Client: The target is a carboxypeptidase regulatory-like domain-containing protein from Rufibacter, possibly just one domain of it: MKPRYQFIFITSLLFLTSCDCYQRVQGKVVDLKSGLPLENVSVSNPVKENSKTETDSLGQFELAGISGGFSCPPMSVVVEKAGFKRLETSIPAGGFQVIKLEKSE

My starting nanobody is: QVQLVESGGGLVQAGGSLRLSCAASRSDINIALMGWYRQAPGKQRELVADINSGGETNYADSVKGRFTIARDNAKNTAYLQMNSLKPEDTAVYYCNAIPARLGAPQLWGQGTQVTVSS

Predicted starting complex, target first:
């Protein structure tokens, strides 16, 4: 019965090396007209629960998720701040994007 | 410390052309976006044009068809070709650069005056 324990150990190690794809995206949000950074902007992935962050005082954000399989699709993001038009876009996995928000008025 | 070195402003007659240049003081950093904003007396600063590292461009409606932005990623340098200049283009033009590195603040040039006489 010793080969069974080695098989289980090898199987567990192989399972730990399964292909998880980290969809890590980063960026900065700025006012379209002034170019100034926008803080406290909500950045969320609409297809993943609990995938949300807010920009810091430099307008910067980072959002990550795990996608199964062997490829990392672009992350869909919704960008929202009161007084600005809602924006929906995609950021390549591992990508960095500058996002420009337009004021509603 | 990264600084933007601007050049190419000046005085020109209406219908004339100018070419602005903006070079980052370091070429070994990844800059996600480079571009220009302008501010005329008594007006708010406004976007003129920008270009990302992939070569995608964006222009204000007021300059479309007259201005062309380009960049050389190896030199971290952007160029704004301004053709068919109008008196309404008179402003201080500020180079802007947004580094890709998280934690880095965006960069602004000191500005260059562009004056278009009628």
């Amino acid at each position: 019965m010793k080969p069974r324990y080695q098989f289980i150990f090898i199987t567990s190690l192989l399972f730990l090396t399964s292909c998880d794809c980290y969809q890590r995206v980063q960026g900065k949000v700025v006012d379209l007209k002034s170019g100034l950074p926008l803080e406290n902007v909500s950045v969320s992935n609409p297809v993943k629960e609990n995938s949300k962050t807010e920009t810091d005082s430099l307008g910067q954000f980072e959002l990550a998720g795990i996608s199964g399989g062997f490829s990392c699709p672009p992350m869909s993001v919704v960008v929202e701040k009161a007084g600005f038009k809602r924006l929906e876009t995609s950021i390549p996995a591992g990508g960095f994007q500058v996002i420009k928000l337009e004021k509603s008025e | 410390q990264v600084q933007l070195v601007e050049s190419g402003g000046g005085l020109v007659q209406a219908g004339g052309s100018l070419r602005l240049s903006c070079a980052a003081s370091r070429s070994d950093i990844n800059i996600a976006l480079m571009g220009w904003y302008r501010q005329a007396p008594g007006k708010q600063r406004e976007l003129v044009a920008d270009i990302n590292s992939g070569g995608e461009t964006n222009y204000a409606d007021s300059v479309k068809g007259r201005f062309t932005i380009a960049r050389d990623n190896a030199k971290n340098t952007a160029y704004l070709q301004m053709n068919s200049l109008k008196p309404e283009d008179t402003a201080v033009y500020y180079c802007n650069a947004i580094p890709a590195r998280l934690g880095a603040p965006q960069l602004w040039g000191q500005g260059t005056q562009v004056t278009v006489s009628s």

Where do they meet?

Consultant: All structures and binding changes here are computed, and none is confirmed by measurement. Numbering runs sequentially along each chain, with no antibody scheme.

The binder's CDR3 lies across target strands bearing Gln26, Lys28, Gln60, Phe96 and Val98. CDR1 also meets Phe96 and Val98, while Asp50 in CDR2 pairs with target Lys100. The framework holds the target's Lys33–Gly35 loop.

Client: Would Ala104Leu bind better or worse?

Consultant: Much worse, by prediction. In CDR3, Ala104 makes backbone hydrogen bonds with target Lys28 and Gln60. The mutant has no reliable placement, so the cause is unclear.

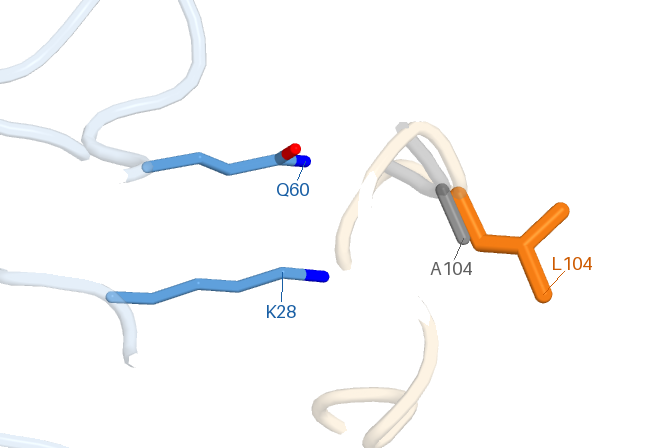
Ala104Leu overlaid on the earlier pose near target Lys28 and Gln60, with the old side chain gray, the new orange and target residues blue. Each close-up shows one of several predicted models, with close polar atoms joined by dashes; the text goes by what most predictions agree on, which may be fewer bonds.

Client: Could Leu33Val/Asp50Pro/Pro99Arg/Ala100Leu weaken the interaction?

Consultant: Yes, severely, the predictions say. The original residues meet target Val98, Lys100, Lys28 and Phe96, respectively. Proline cannot keep Asp50's salt bridge, but without a dependable pose no single substitution can be blamed.

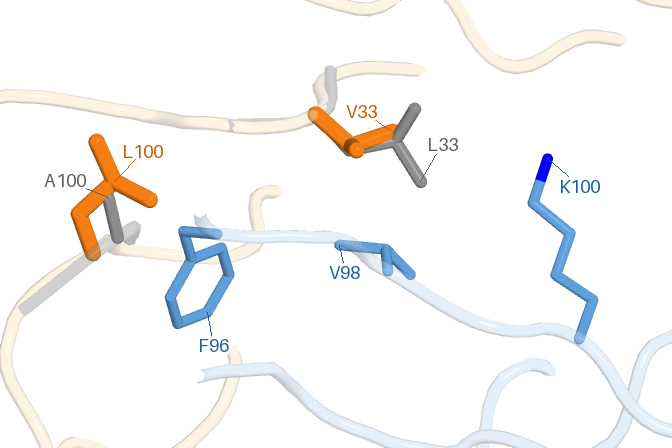
Ala100Leu and Leu33Val overlaid on the earlier pose near target Phe96, Val98 and Lys100.

Client: With Leu33Ile/Gly54Ser, is binding tightened or loosened?

Consultant: Greatly loosened, as modelled. Leu33 in CDR1 rests against target Val98, while Gly54 in CDR2 has no stable contact. Altered branching or lost glycine flexibility might matter, but the mutant's pose is too uncertain to tell.

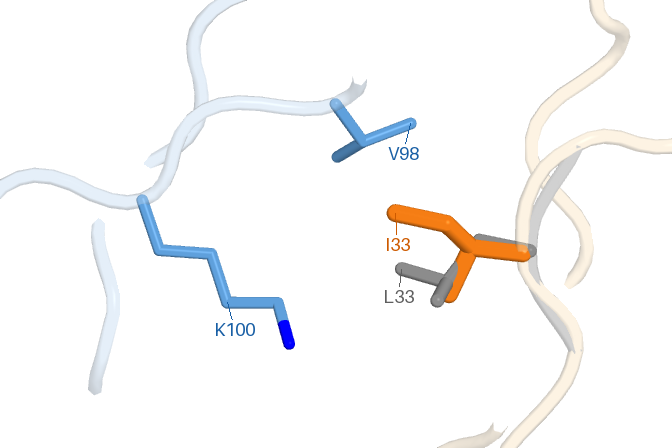
Leu33Ile overlaid on the earlier pose near target Val98 and Lys100.

Client: Should I order Asp50Trp/Pro99Leu/Ala104Leu/Gln106Tyr?

Consultant: Its predicted binding is far worse. It removes the acid facing target Lys100 and adds bulk at CDR3 positions that hydrogen-bond to target Lys28, Gln60 and Gly35. No credible pose emerges.

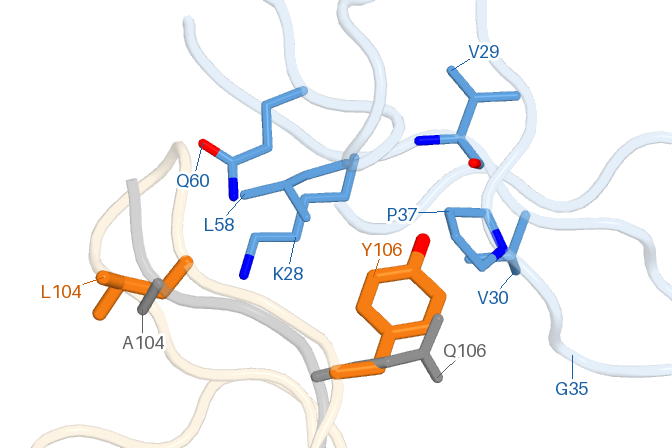
Gln106Tyr and Ala104Leu overlaid on the earlier pose near target Lys28, Gly35 and Gln60.

Client: Might Ile98Phe/Ala104Leu weaken binding?

Consultant: Unlikely; it is predicted to strengthen it, and this becomes the working design. In CDR3, Phe98 keeps isoleucine's contacts with target Lys28 and Val98 and also reaches Val30. Leu104 keeps the backbone bond to Lys28 but loses Gln60. Binder Tyr37 gains a hydrogen bond to target Lys100, and binder Leu102 meets Phe96. Since Ala104Leu alone fares badly, I infer that the ring helps by covering more nonpolar surface.

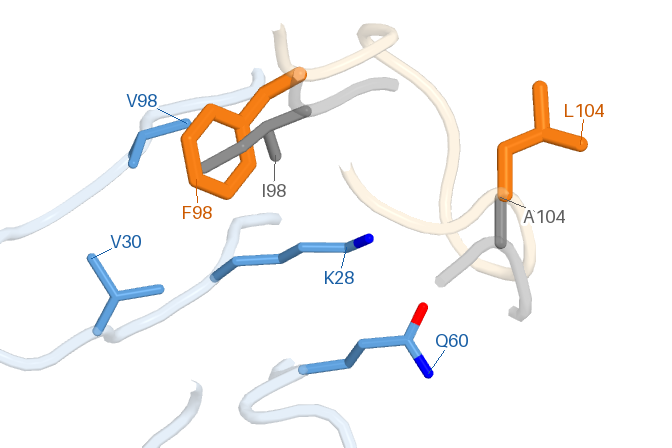
Ile98Phe and Ala104Leu with target Lys28, Val30, Gln60 and Val98.

Client: Does Leu102Gln/Pro105Tyr tighten or loosen it?

Consultant: It is expected to loosen it sharply. Leu102 lies against target Gln26, Gln60 and Phe96, while Pro105 only grazes Lys28. Losing a nonpolar side chain and a rigid proline may unsettle CDR3, though the mutant cannot be placed reliably.

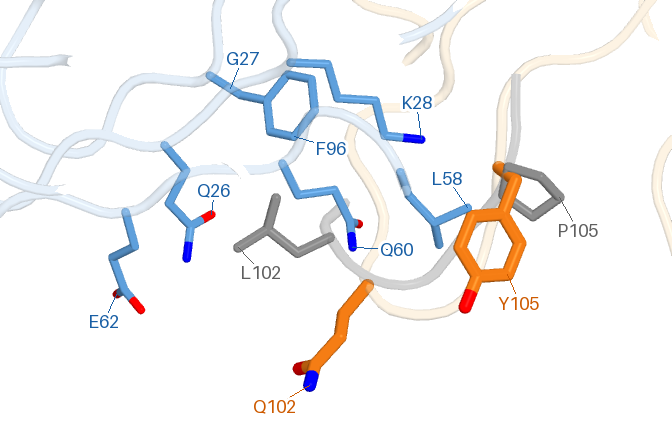
Leu102Gln and Pro105Tyr overlaid on the earlier pose near target Gln26, Lys28, Gln60 and Phe96.

Client: Is Asn58Thr/Pro99Gly/Gly103Ala/Pro105Leu better or worse than the working design?

Consultant: Far worse, in the predictions, with an uncertain pose. Asn58 in CDR2 has no lasting contact, and the prolines only brush the target, but Gly103's backbone bonds to target Gln60. Replacing these prolines and glycine could change CDR3's shape.

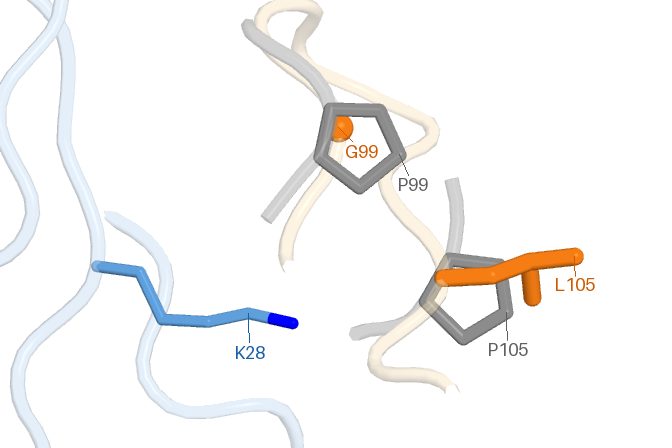
Pro105Leu and Pro99Gly with target Lys28.

Client: Could Phe98Tyr/Ala100Leu weaken the interaction?

Consultant: Yes, a large drop is predicted. Tyr98 keeps target Val30 and Val98 and hydrogen-bonds to Gly35's backbone, but loses Lys28. Binder Tyr37 also loses its bond to target Lys100. Leu100 touches target Phe96, as alanine does. Either the hydroxyl or the larger leucine may shift the fit.

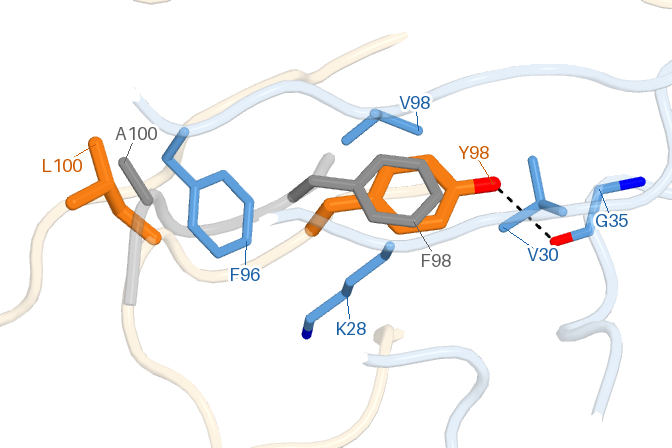
Phe98Tyr and Ala100Leu with target Lys28, Val30, Gly35, Phe96 and Val98.

Client: Tighter or looser with Pro99Leu/Gly103Tyr?

Consultant: Much looser, as computed. Leu99 still skims target Phe96 and Tyr103 keeps the backbone bond to Gln60, so the contacts don't explain it.

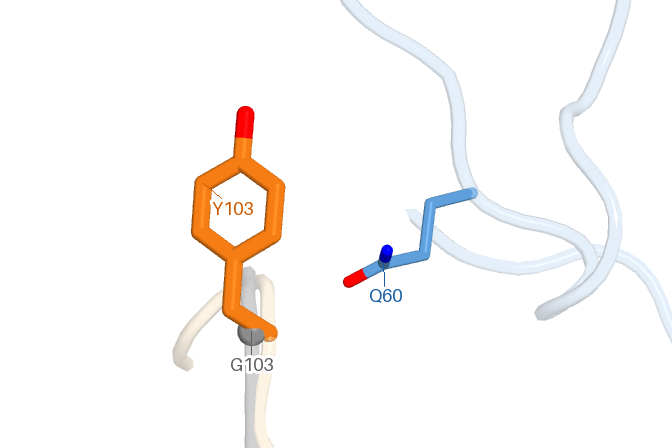
Gly103Tyr with target Gln60.

Client: Is Asp50Gln/Pro99Asn/Gly103His/Pro105Glu worth ordering?

Consultant: Predicted binding falls steeply. Neutral glutamine cannot form Asp50's salt bridge with target Lys100, and CDR3 again loses its prolines and glycine. With no trustworthy pose, I can't separate those effects.

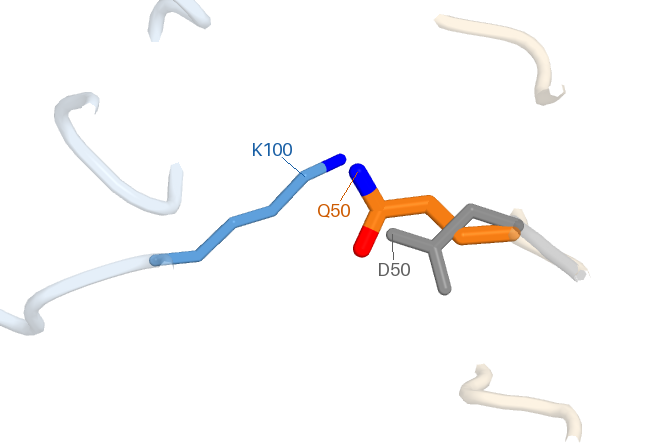
Asp50Gln overlaid on the earlier pose near target Lys100.

Client: Could Leu33Glu weaken binding?

Consultant: Unlikely; the prediction is stronger binding, making this the working design. Glu33 keeps leucine's contact with target Val98 and adds a salt bridge to Lys100. Glutamate probably suits this spot because its carbon stem can rest on the valine while its charged tip reaches the lysine.

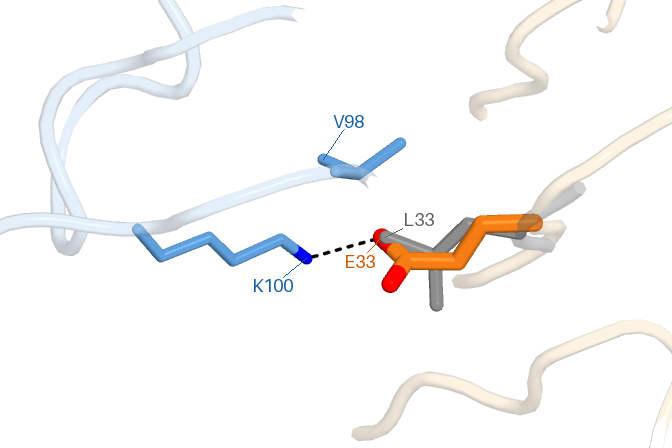
Leu33Glu with target Val98 and Lys100.

Client: Does Leu104Ala tighten or loosen it?

Consultant: Seemingly neither, as modelled, so Leu104 stays. Both residues bond to target Lys28 through the backbone. The side chain appears dispensable here, which supports crediting Phe98 for the earlier gain.

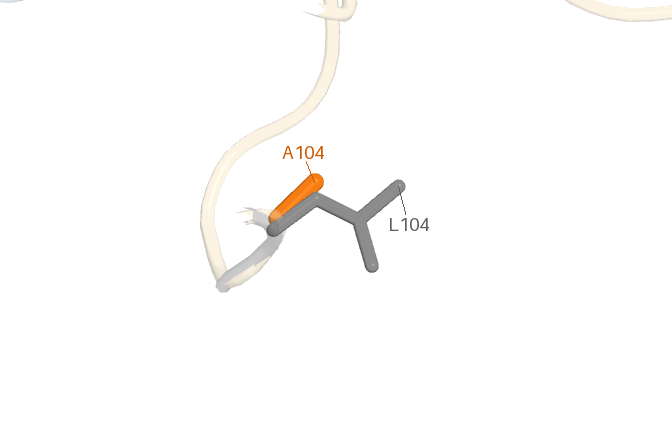
Leu104Ala, with no target residue close enough to draw.

Client: Would Phe98Ile/Leu102Thr/Pro105Asp/Gln106Val bind better or worse?

Consultant: Worse, by prediction. Ile98 gives up target Val30, and Thr102 keeps Gln60 but loses Gln26 and Phe96. Asp105 meets target Leu58, while Val106 trades the hydrogen bond to Gly35 for contact with Lys28. The new contacts apparently fail to offset the losses.

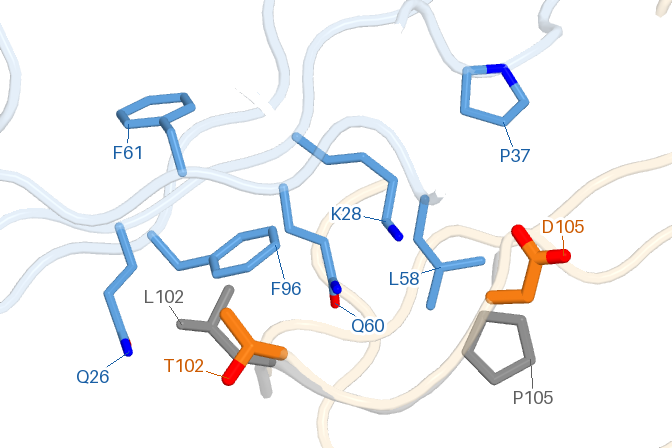
Leu102Thr and Pro105Asp with target Gln26, Lys28, Leu58, Gln60 and Phe96.

Client: Might Ile29Leu/Gly54Asn/Leu104Ala/Gln106Asp weaken the interaction?

Consultant: Unlikely; it is expected to strengthen it, and it becomes the working design. Asp106 exchanges the bond to target Gly35 for contact and a salt bridge with Lys28. Position 104's backbone bond moves from Lys28 to Gln60. Binder Leu47 regains a backbone bond with target Lys33, and binder Leu102 shifts from Phe96 to Glu62. Leu29 in CDR1 and Asn54 in CDR2 make no consistent contact. The charge pair is a plausible cause, but no mutant isolates it.

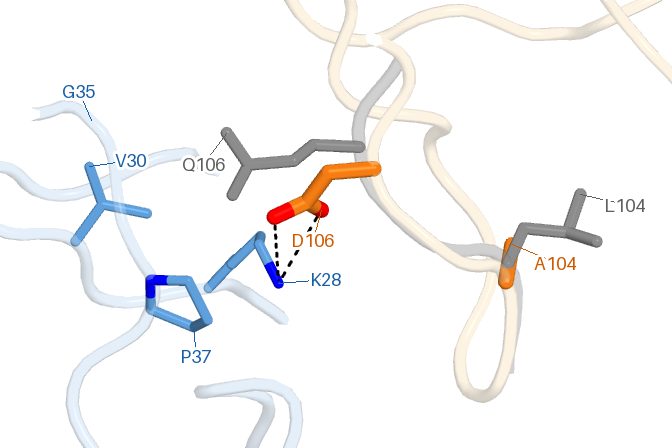
Gln106Asp and Leu104Ala with target Lys28, Val30, Gly35 and Pro37.

Client: With Ala32Leu, is binding tightened or loosened?

Consultant: Loosened, going by the predictions. In CDR1, Leu32 adds target Val98 to alanine's contact with Phe96, and binder Leu102 regains Phe96. However, framework Arg45 loses its hydrogen bond to target Ser34's backbone. The extra bulk may tilt the binder.

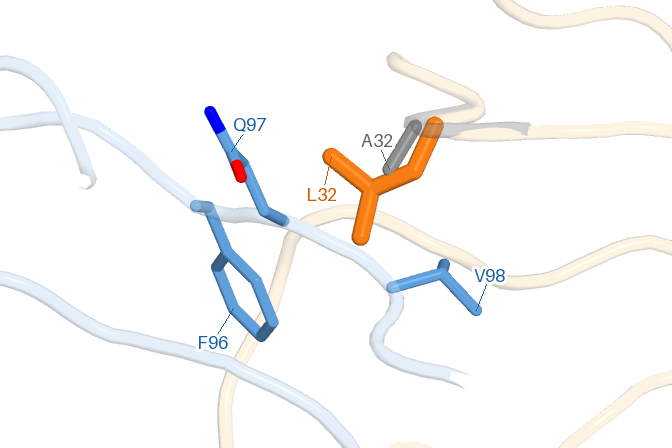
Ala32Leu with target Phe96, Gln97 and Val98.

Client: Should I order Ala100Pro?

Consultant: It is predicted to bind far worse. Both residues touch target Phe96, so the contacts offer no explanation. Proline restricts the backbone and lacks an amide hydrogen, which may distort CDR3.

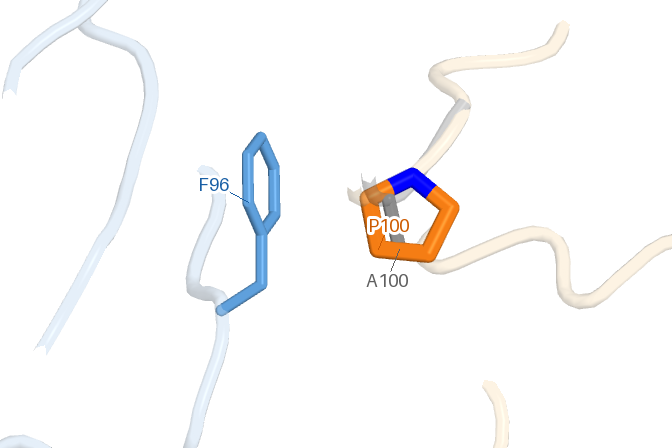
Ala100Pro with target Phe96.

Client: Could Glu33Ser/Ala100Pro weaken binding?

Consultant: Yes, greatly, as computed. Ser33 keeps target Val98 but loses the salt bridge to Lys100, and binder Arg45 loses its bond to Ser34. Pro100 still touches Phe96. Ala100Pro alone causes a large predicted drop, so serine's share is unknown.

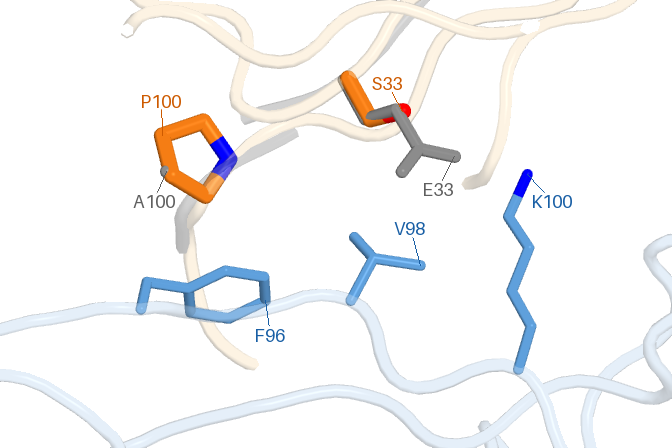
Glu33Ser and Ala100Pro with target Phe96, Val98 and Lys100.

Client: Tighter or looser with Ala104Gln?

Consultant: About the same is the prediction, so Ala104 stays. Glutamine keeps the backbone bond to target Gln60 and adds no contact.

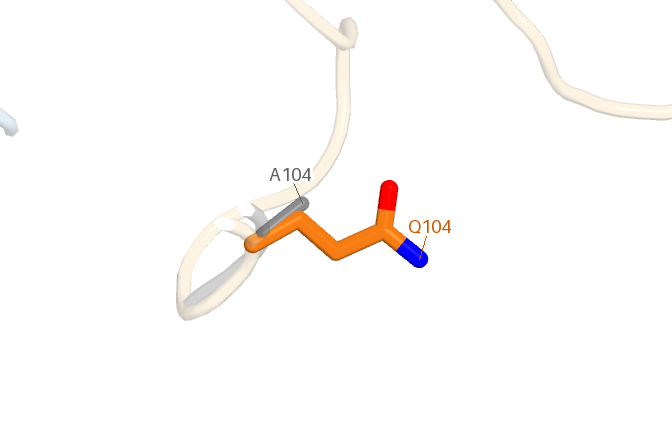
Ala104Gln, with no target residue close enough to draw.

Client: Does Pro99Ala/Arg101Lys/Leu102Gly/Gly103Pro bind better or worse?

Consultant: Worse, as modelled. Positions 99 and 101 remain marginal contacts. Gly102 gains a backbone bond to target Gln60 but gives up leucine's packing against Gln26, Gln60 and Glu62. Binder residues 103 and 104 lose their bonds to Gln60, and Leu47 loses its bond to target Lys33. That suggests a rearranged CDR3.

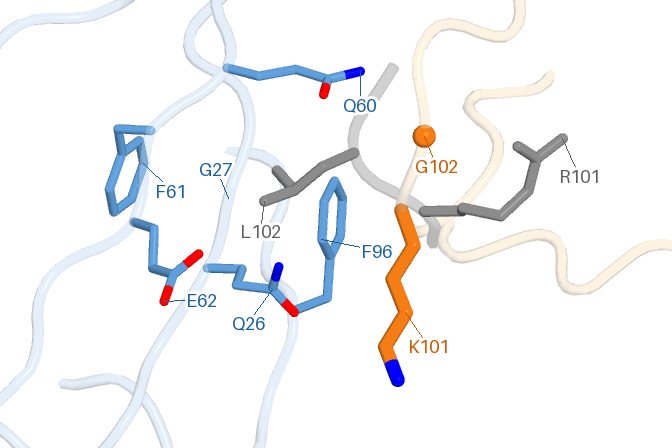
Leu102Gly and Arg101Lys with target Gln26, Gln60, Glu62 and Phe96.

Client: Which design is best overall?

Consultant: The one carrying Ile29Leu/Leu33Glu/Gly54Asn/Ile98Phe/Gln106Asp, with position 104 back at alanine. It is predicted to bind far better than the start, with a confidently modelled interface: QVQLVESGGGLVQAGGSLRLSCAASRSDLNIAEMGWYRQAPGKQRELVADINSNGETNYADSVKGRFTIARDNAKNTAYLQMNSLKPEDTAVYYCNAFPARLGAPDLWGQGTQVTVSS

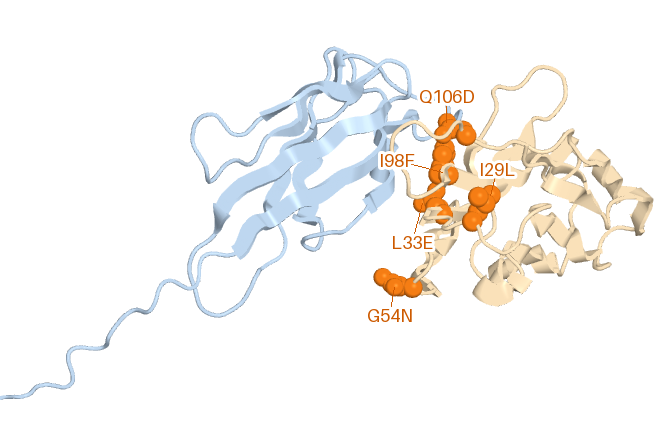
The final complex, target pale blue and binder pale orange, with side chains that differ from the start as orange spheres.

Client: What does this target want from a binder?

Consultant: The predictions favor acids facing its lysines: binder Glu33 and Asp50 at target Lys100, and Asp106 at Lys28. Of these, only Glu33 is assessed alone. They favor phenylalanine at binder position 98, spanning target Lys28, Val30 and Val98, and small alanines at binder positions 32 and 100 beside target Phe96.

The favored design also keeps Leu102 against target Gln26, Gln60 and Glu62, and backbone bonds from binder residues 103 and 104 to Gln60. Framework Tyr37, Arg45, Leu47 and Trp108 hold the target's Lys33–Gly35 loop. Position 104 tolerates alanine, leucine or glutamine in designs with Phe98 and Glu33.

The predictions argue against leucine at binder position 32 and proline at 100. Every mutant replacing Asp50, Pro99, Leu102, Gly103 or Pro105 also has weaker predicted binding, though always alongside other substitutions, so their individual roles remain inferred.